# Mutating a nanobody against SecC

The target was the zinc chelation protein SecC from *Brevibacillus laterosporus*.

Target sequence: MLHKYIDLDLTWDNENYITTAHNIVKNMQADYKPDTIAAAINLWHKYAHATHPVIRKAGIIEASIEYSIATIMDIPITQAALASKYNVSAGTISKRVQDMLDNDWFTEQTTS

Starting nanobody: EVQLVESGGGLVQAGGSLRLSCVASGIILSKQIMAWYRQPPGNERDWVATIIGTLTYYADSVKGRFTVSRDNAKNTLYLQMNSLEPEDTATYYCWDLLLKIWGQGTLVTVSS

Predicted complex (target, then binder):
Amino acid sequence: MLHKYIDLDLTWDNENYITTAHNIVKNMQADYKPDTIAAAINLWHKYAHATHPVIRKAGIIEASIEYSIATIMDIPITQAALASKYNVSAGTISKRVQDMLDNDWFTEQTTS
Amino acid sequence: EVQLVESGGGLVQAGGSLRLSCVASGIILSKQIMAWYRQPPGNERDWVATIIGTLTYYADSVKGRFTVSRDNAKNTLYLQMNSLEPEDTATYYCWDLLLKIWGQGTLVTVSS
């Protein structure tokens, strides 16, 4: 069902963002409930739509989304554990997570 | 000065309903990652729900009974609590995840 959510229910600006969403499912499915993974995909979708990130290296977004959703849902996890899981530096994760959890990008459109 | 002020707590019979409010000042609440937590008497603080933009997340213990929402025009966060049980007795706090600011809390007592 998460395939269908990604491919049919959400609109993406870039095929690389779709690929990243499917990677999120693949990387989280062993350890997280489907509802948590759906929340991670939704967070990625909103972040990507608002900020149009350049994906330079696989794993950075995926690790950062996993950490961000775990923080939002009060699930214990460390950046060091995710650094090992995704083979990226903890510093890289930390910087991207800070950008993802900054409230400037996920504000709904309102009158200016 | 950022302030979060909870209200709407009180005594309610098991099976009843209650709506909590959290009025924010000094911030635009729709731009925040906001959460509800609760602290039962003599116990640790437990996560209840989180809202980011239009996305909502719930602890398993409250799914289907509690609904988090907000009114952007009133800068107010809500927690609708239905089908209350004595185990829901706690002081309820709203929380700004990024600013790490708690409200003062509102007591909910559910009698049998």

Every structure and binding outcome here came from computation, not from experiment.

## 1. Y57K + L98Y

The starting nanobody served as the first working design. Its Y57 (numbered sequentially along the chain) lay in CDR2 against the target's A39, I69, I72 and M73, while L98 in CDR3 met the target's L101 and D102.

Carrying Y57K + L98Y, the nanobody was predicted to bind far more weakly, and the pair was dropped. No reliable binding pose emerged. Pushing a charged lysine into a hydrophobic patch was a plausible cause, though L98Y may have contributed.

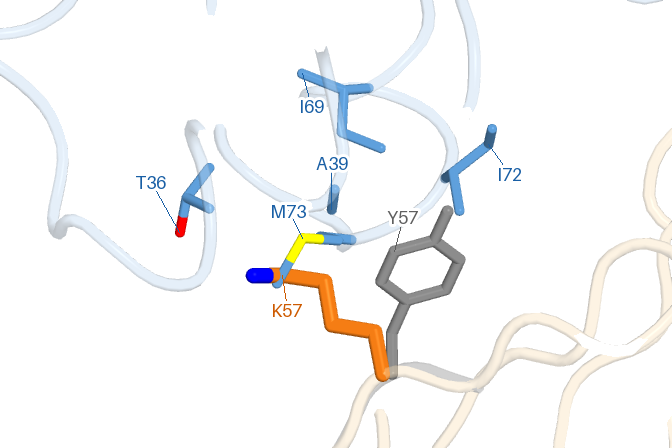
Y57K overlaid on the earlier pose, with the old side chain gray, the new one orange, and target residues A39, I69, I72 and M73 blue. Dashes in these pictures mark polar contacts in a single prediction; the discussion ignores those that don't recur across predictions.

## 2. K31S + Q32S

Both mutations shortened CDR1 side chains. K31 had only grazed the target's F106 and T107, and Q32 had no consistent partner.

The computed verdict on K31S + Q32S was neutral, so the working design stayed. S31 formed a backbone hydrogen bond to the target's N103, which S32 also brushed. The original side chains probably contributed little at this edge of the interface.

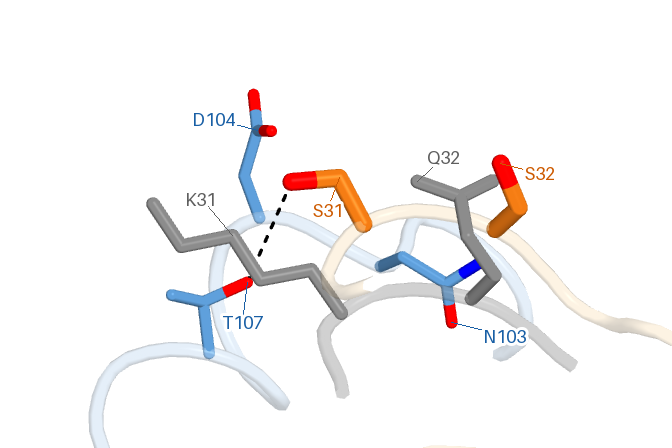
K31S + Q32S beside target residues N103, D104 and T107.

## 3. I33L + T50Y

I33 in CDR1 rested on the target's L101 and F106. T50 in CDR2 touched the target's I72 and hydrogen-bonded to its backbone.

With I33L + T50Y, the complex was expected to be far less stable, and neither mutation was kept. The nanobody could not be placed with confidence. Tyrosine may have been too large for a spot where threonine's hydroxyl reached the target backbone, but the altered branching at 33 could also have hurt.

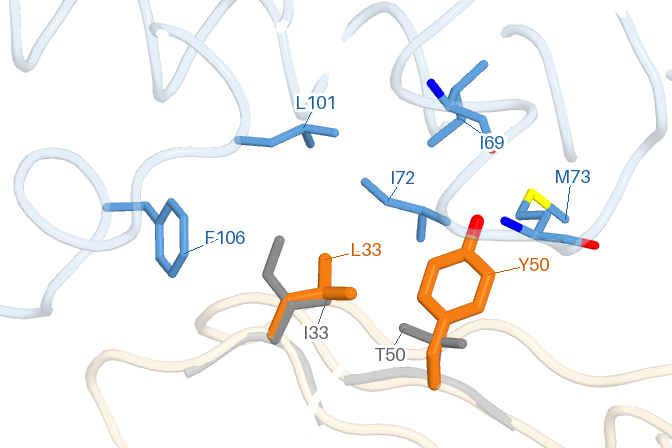
I33L + T50Y overlaid on the earlier pose, near target residues I69, I72, M73, L101 and F106.

## 4. Y57L + L98F

This variant took the ring of Y57 off the target's A39, I69, I72 and M73, and added a ring at 98, where leucine had met the target's L101 and D102.

A nanobody bearing Y57L + L98F was predicted to be a weaker binder and was set aside. Its pose was uncertain. Leucine kept position 57 hydrophobic but perhaps covered too little of the patch, although the two mutations could not be judged separately.

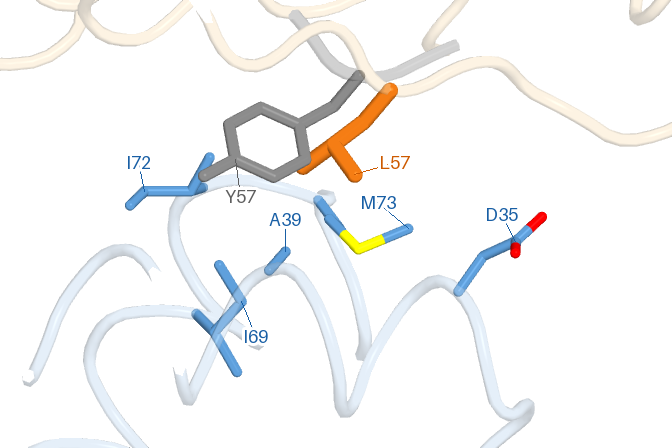
Y57L among target residues D35, A39, I69, I72 and M73.

## 5. T50V + L98F

Valine resembles threonine in shape but lacks the hydroxyl that T50 offered to the backbone of the target's I72. L98, beside the target's L101 and D102, again became phenylalanine.

For T50V + L98F, the modelled verdict was a loss, leaving the working design unchanged. No dependable pose was available to inspect. Both variants that altered T50 fared poorly, consistent with a useful hydrogen bond, but each carried a second mutation.

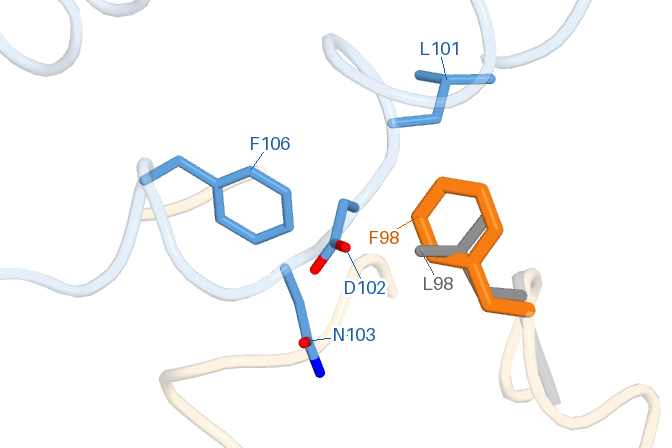
L98F overlaid on the earlier pose, near target residues L101, D102, N103 and F106.

## 6. K31R

Arginine preserved the positive charge of K31, which lay in light contact with the target's F106 and T107.

With K31R, the complex was expected to be about as stable as before, and the mutation was not adopted. R31 leaned on the target's T107 and made a backbone hydrogen bond to N103. Serine had made such a bond too, suggesting that it was worth little.

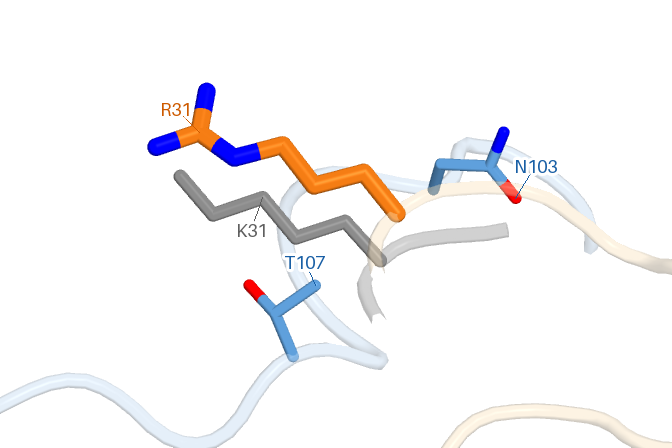
K31R beside target residues N103 and T107.

## 7. K31Y + I33F

Aromatic rings entered CDR1 at K31, which skimmed the target's F106 and T107, and at I33, which sat against its L101 and F106.

Carrying K31Y + I33F, the nanobody was predicted to bind much more weakly and was discarded. It found no convincing pose. Since position 31 had tolerated serine and arginine, crowding by F33 seemed the likelier problem, though neither ring was tested alone.

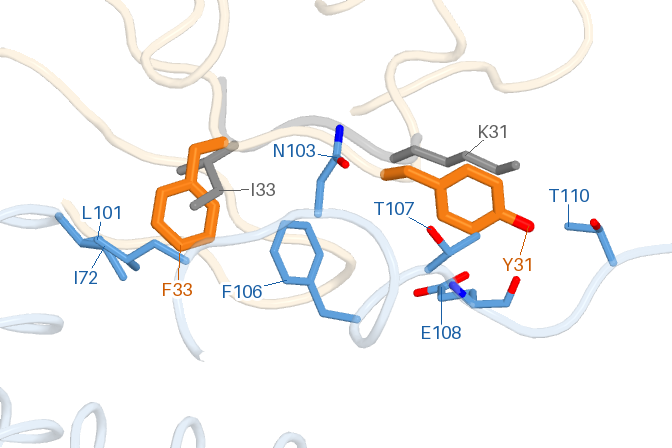
K31Y + I33F overlaid on the earlier pose, near target residues I72, L101, N103, F106 and T107.

## 8. I52L + L98F

I52 in CDR2 contacted the target's F106, and L98 in CDR3 contacted its L101 and D102.

The computed verdict on I52L + L98F was a large gain, and this became the working design. L52 reached the target's W105 as well as F106, and the binder's L55 picked up the target's L43. F98 kept only D102. Leucine branches farther from the backbone than isoleucine, which may have fitted the aromatic surface better. Credit still belonged to the pair, since neither mutation was tried alone.

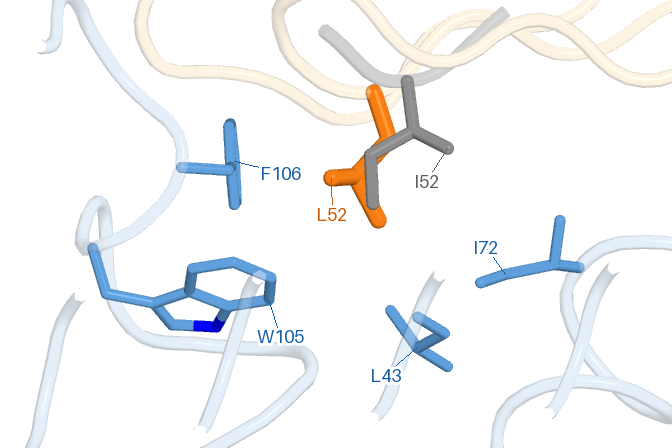
I52L among target residues L43, I72, W105 and F106.

## 9. Y57F

This mutation removed only the hydroxyl from Y57, whose ring covered the target's A39, I69, I72 and M73.

With Y57F, the complex was expected to be far less stable, so tyrosine stayed. The nanobody was modelled in a different pose, with F57 against the target's M1, P34, D35 and A38. The hydroxyl may have helped favor the original arrangement in this particular sequence, but the contacts did not show how.

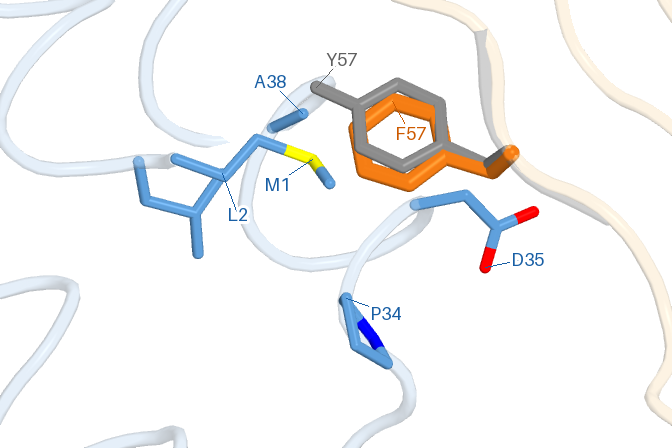
Y57F with the old binder overlaid on the new pose, near target residues M1, L2, P34, D35 and A38.

## 10. T54D

T54 in CDR2 had no lasting contact with the target. Aspartate put a negative charge there.

Bearing T54D, the nanobody was predicted to bind more strongly, and the mutation joined the working design. D54 formed a salt bridge with the target's K46. Elsewhere, the binder's framework residue W47 gained a hydrogen bond to the target's I72 backbone, while L55 lost the target's L43. Pairing a previously idle position with a nearby opposite charge was the likely benefit.

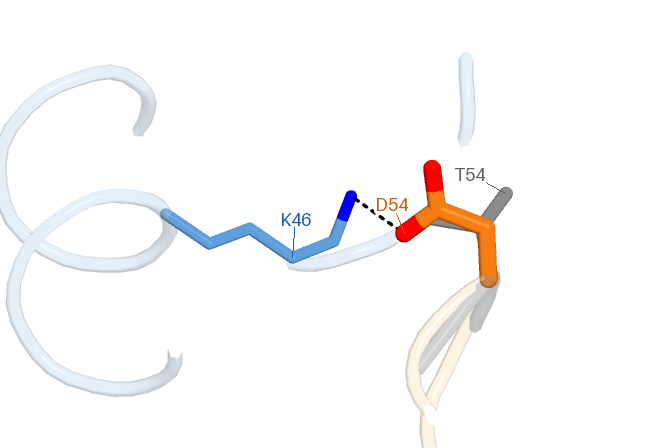
T54D beside target residue K46.

## 11. G53D

Another aspartate went in next door, replacing G53, which had only brushed the target's F106.

For G53D, the modelled verdict was a loss, and glycine stayed. D53 touched the target's F106 and formed a salt bridge with K46, and K31 gained a backbone hydrogen bond to the target's N103. However, L52 slipped off the target's W105. A second acid for the same lysine probably added little, while replacing flexible glycine may have distorted the loop.

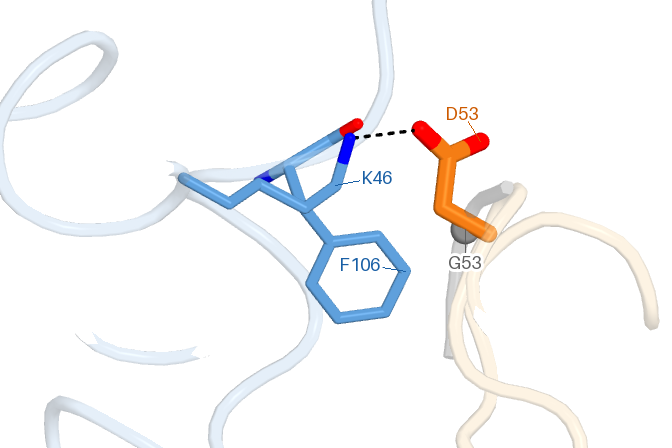
G53D beside target residues K46 and F106.

## 12. Y57I + F98L

Isoleucine replaced Y57 on the target's A39, I69, I72 and M73, while F98, against the target's D102, reverted to leucine.

With Y57I + F98L, the complex was expected to be much less stable, and the pair was dropped. L98 still touched D102, but I57 retained only A39 and M73. Losing I69 and I72 suggested that a short, branched side chain could not span the patch, though the reversion may also have cost something.

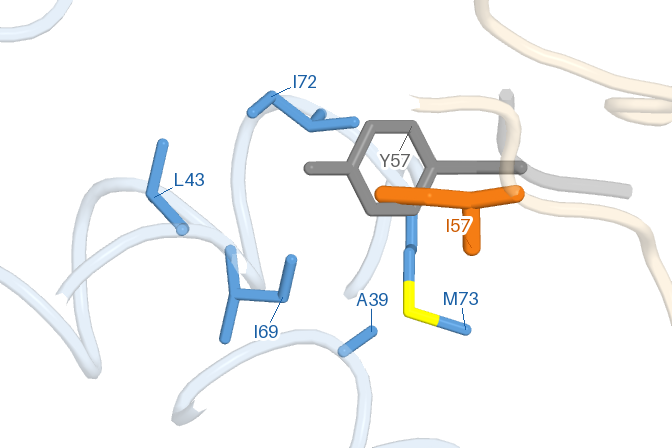
Y57I among target residues A39, L43, I69, I72 and M73.

## 13. S30Y + L52P

S30 in CDR1 made glancing contact with the target's F106 and T107, and L52 lay against its W105 and F106.

Carrying S30Y + L52P, the nanobody was predicted to be a far weaker binder and was not kept. Its placement on the target was unresolved. Proline restricts the backbone and lacks leucine's reach, so it may have disrupted CDR2, but the bulk of Y30 could not be ruled out.

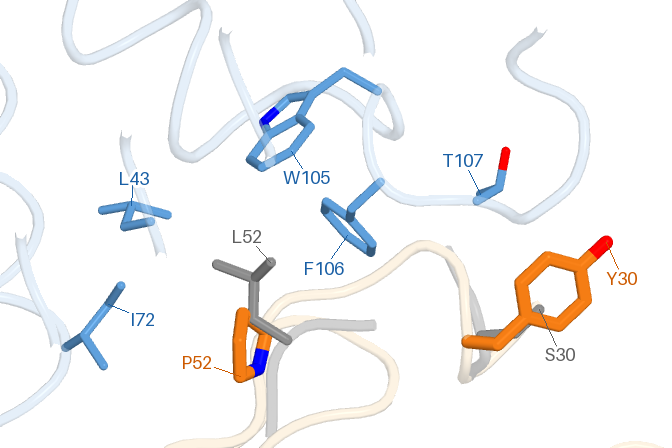
S30Y + L52P overlaid on the earlier pose, near target residues L43, I72, W105, F106 and T107.

## 14. L52F + G53S

Two CDR2 neighbors grew larger: L52, which met the target's W105 and F106, and G53, which just reached F106.

The computed verdict on L52F + G53S was a loss, so the working design held. F52 spread across the target's L43, I72, L101, W105 and F106, and S53 touched F106. K31 gained a backbone hydrogen bond to the target's N103, but F98 lost the target's D102. Despite the broader contact, extra bulk or the loss of glycine may have unsettled the overall fit.

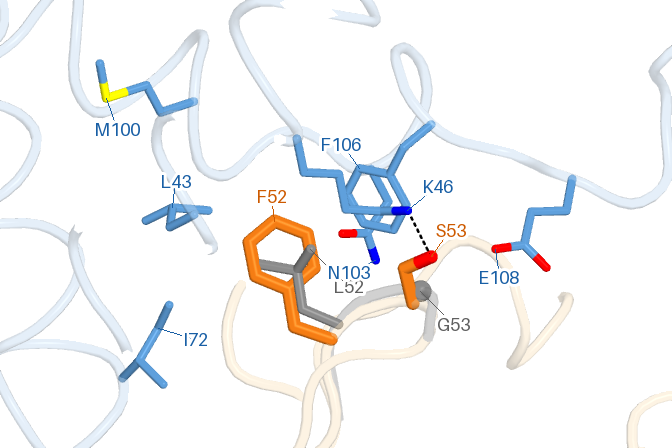
L52F + G53S among target residues L43, K46, I72, M100, N103 and F106.

## 15. G53L + Y57H

G53, at the fringe of the target's F106, became leucine. Y57, on the target's A39, I69, I72 and M73, became histidine.

With G53L + Y57H, the complex was expected to be far less stable, and both were discarded. No trustworthy pose resulted. Histidine's smaller, more polar ring probably suited the hydrophobic patch poorly. Every variant that replaced G53 had also lost ground, so either mutation could have been responsible.

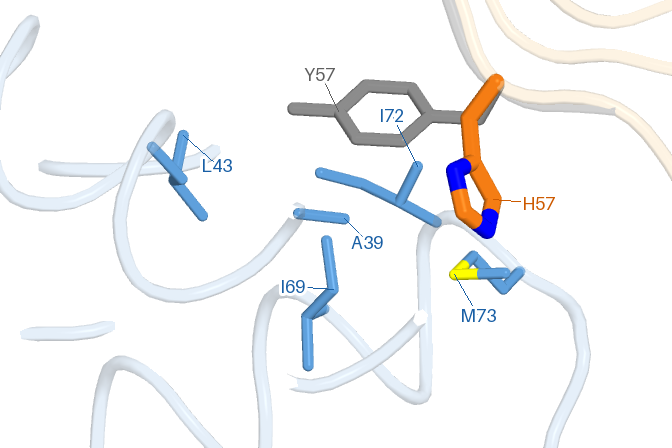
Y57H overlaid on the earlier pose, near target residues A39, L43, I69, I72 and M73.

## 16. D54T + Y57M

D54, the salt-bridge partner of the target's K46, reverted to threonine. Methionine replaced Y57 on the target's patch around I69 and I72.

A nanobody with D54T + Y57M was predicted to bind much more weakly and was set aside. The pose was too uncertain to read. This variant undid a mutation that had helped on its own, and a flexible chain was probably a poor substitute for a flat ring.

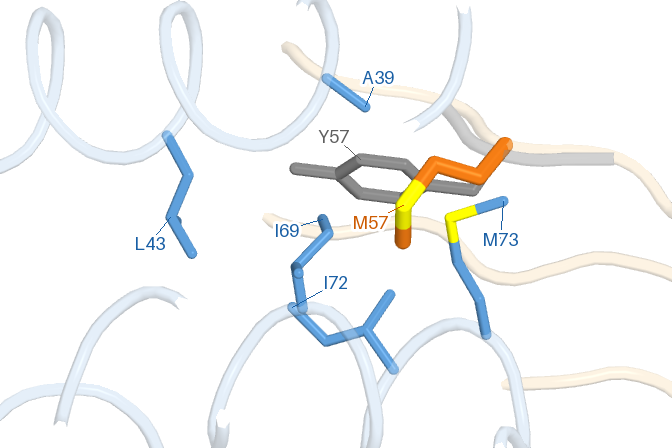
Y57M overlaid on the earlier pose, near target residues A39, L43, I69, I72 and M73.

## 17. L52M + L55Y

In CDR2, L52 rested on the target's W105 and F106, and L55 on its N42 and K46.

For L52M + L55Y, the modelled verdict was a loss, and both leucines stayed. M52 touched the target's L43 and F106 but not W105, and Y55 kept only K46. The binder also lost D54's salt bridge and W47's hydrogen bond to the target's I72. The new side chains may have nudged CDR2 enough to break these polar contacts.

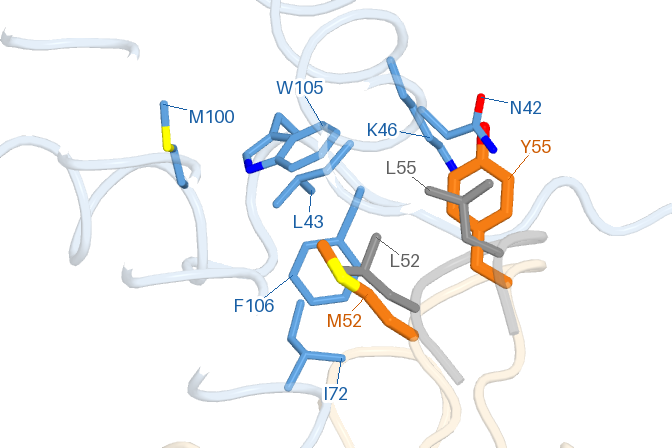
L52M + L55Y among target residues N42, L43, K46, I72, W105 and F106.

## 18. Y57F + F98K

Y57, on the target's A39, I69, I72 and M73, again lost its hydroxyl. This time F98, against the target's D102, also became lysine.

With Y57F + F98K, the complex was expected to be more stable, and both mutations entered the working design. F57 stayed on A39, I69 and I72, giving up M73. K98 lay against D102 and hydrogen-bonded to its backbone. Lysine plausibly suited this acidic spot, although no salt bridge appeared.

Y57F had fared very poorly in variant 9, which had neither D54 nor K98. Either residue might have helped hold the original pose here, but no variant separated their roles.

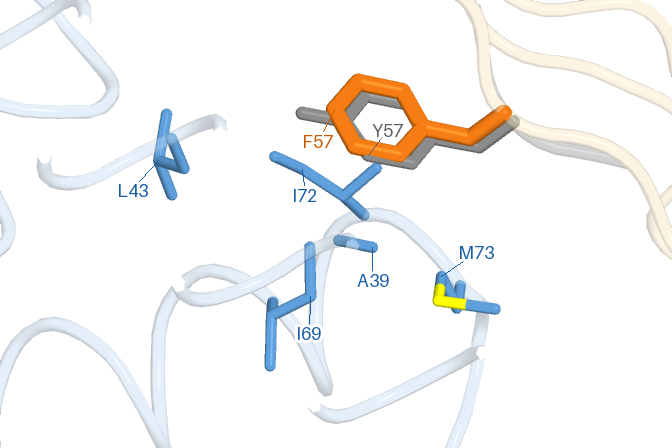
Y57F among target residues A39, L43, I69, I72 and M73.

## The final design

The best design overall carried I52L + T54D + Y57F + L98K relative to the start. It was predicted to bind far better than the starting nanobody, with a confidently modelled interface.

Final sequence: EVQLVESGGGLVQAGGSLRLSCVASGIILSKQIMAWYRQPPGNERDWVATILGDLTFYADSVKGRFTVSRDNAKNTLYLQMNSLEPEDTATYYCWDLKLKIWGQGTLVTVSS

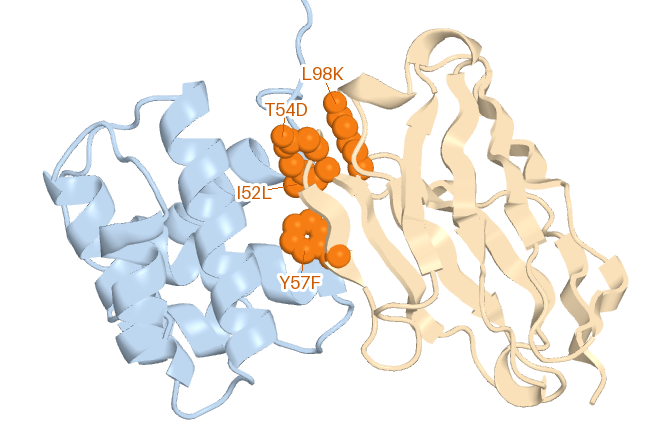
The whole final complex, with the target pale blue, the binder pale orange, and side chains that differ from the start as orange spheres.

## What SecC wants from a binder

The predictions favored closely fitted hydrophobic side chains on two neighboring target surfaces. The helical patch of A39, I69 and I72 was best served by an aromatic ring at binder position 57: tyrosine, or phenylalanine when accompanied by D54 and K98. The target's L101, W105 and F106 suited medium-sized aliphatic residues, the binder's I33 and L52, while its L97 bridged the two surfaces.

Around this core, the models favored specific polar partners: a small hydrogen-bonding threonine at 50 for the target's I72 backbone, aspartate at 54 for its K46, and lysine at 98, alongside F57, for its D102 backbone. Glycine at 53 and leucine at 55 completed the preferred CDR2. The binder's framework also took part, though these positions were never varied: Y37 and W47 met the target's D74, and D60 and K63 formed salt bridges with its K33 and D35, respectively.

The predictions argued against replacing G53, and against aliphatic, charged or histidine side chains at 57. Variants with rings at 33, 50, 52 or 55 also fared poorly, though most of these warnings came from paired mutations. Extra contacts at position 31 brought no predicted benefit, and new contacts in CDR2 tended to pay off only when the core fit survived.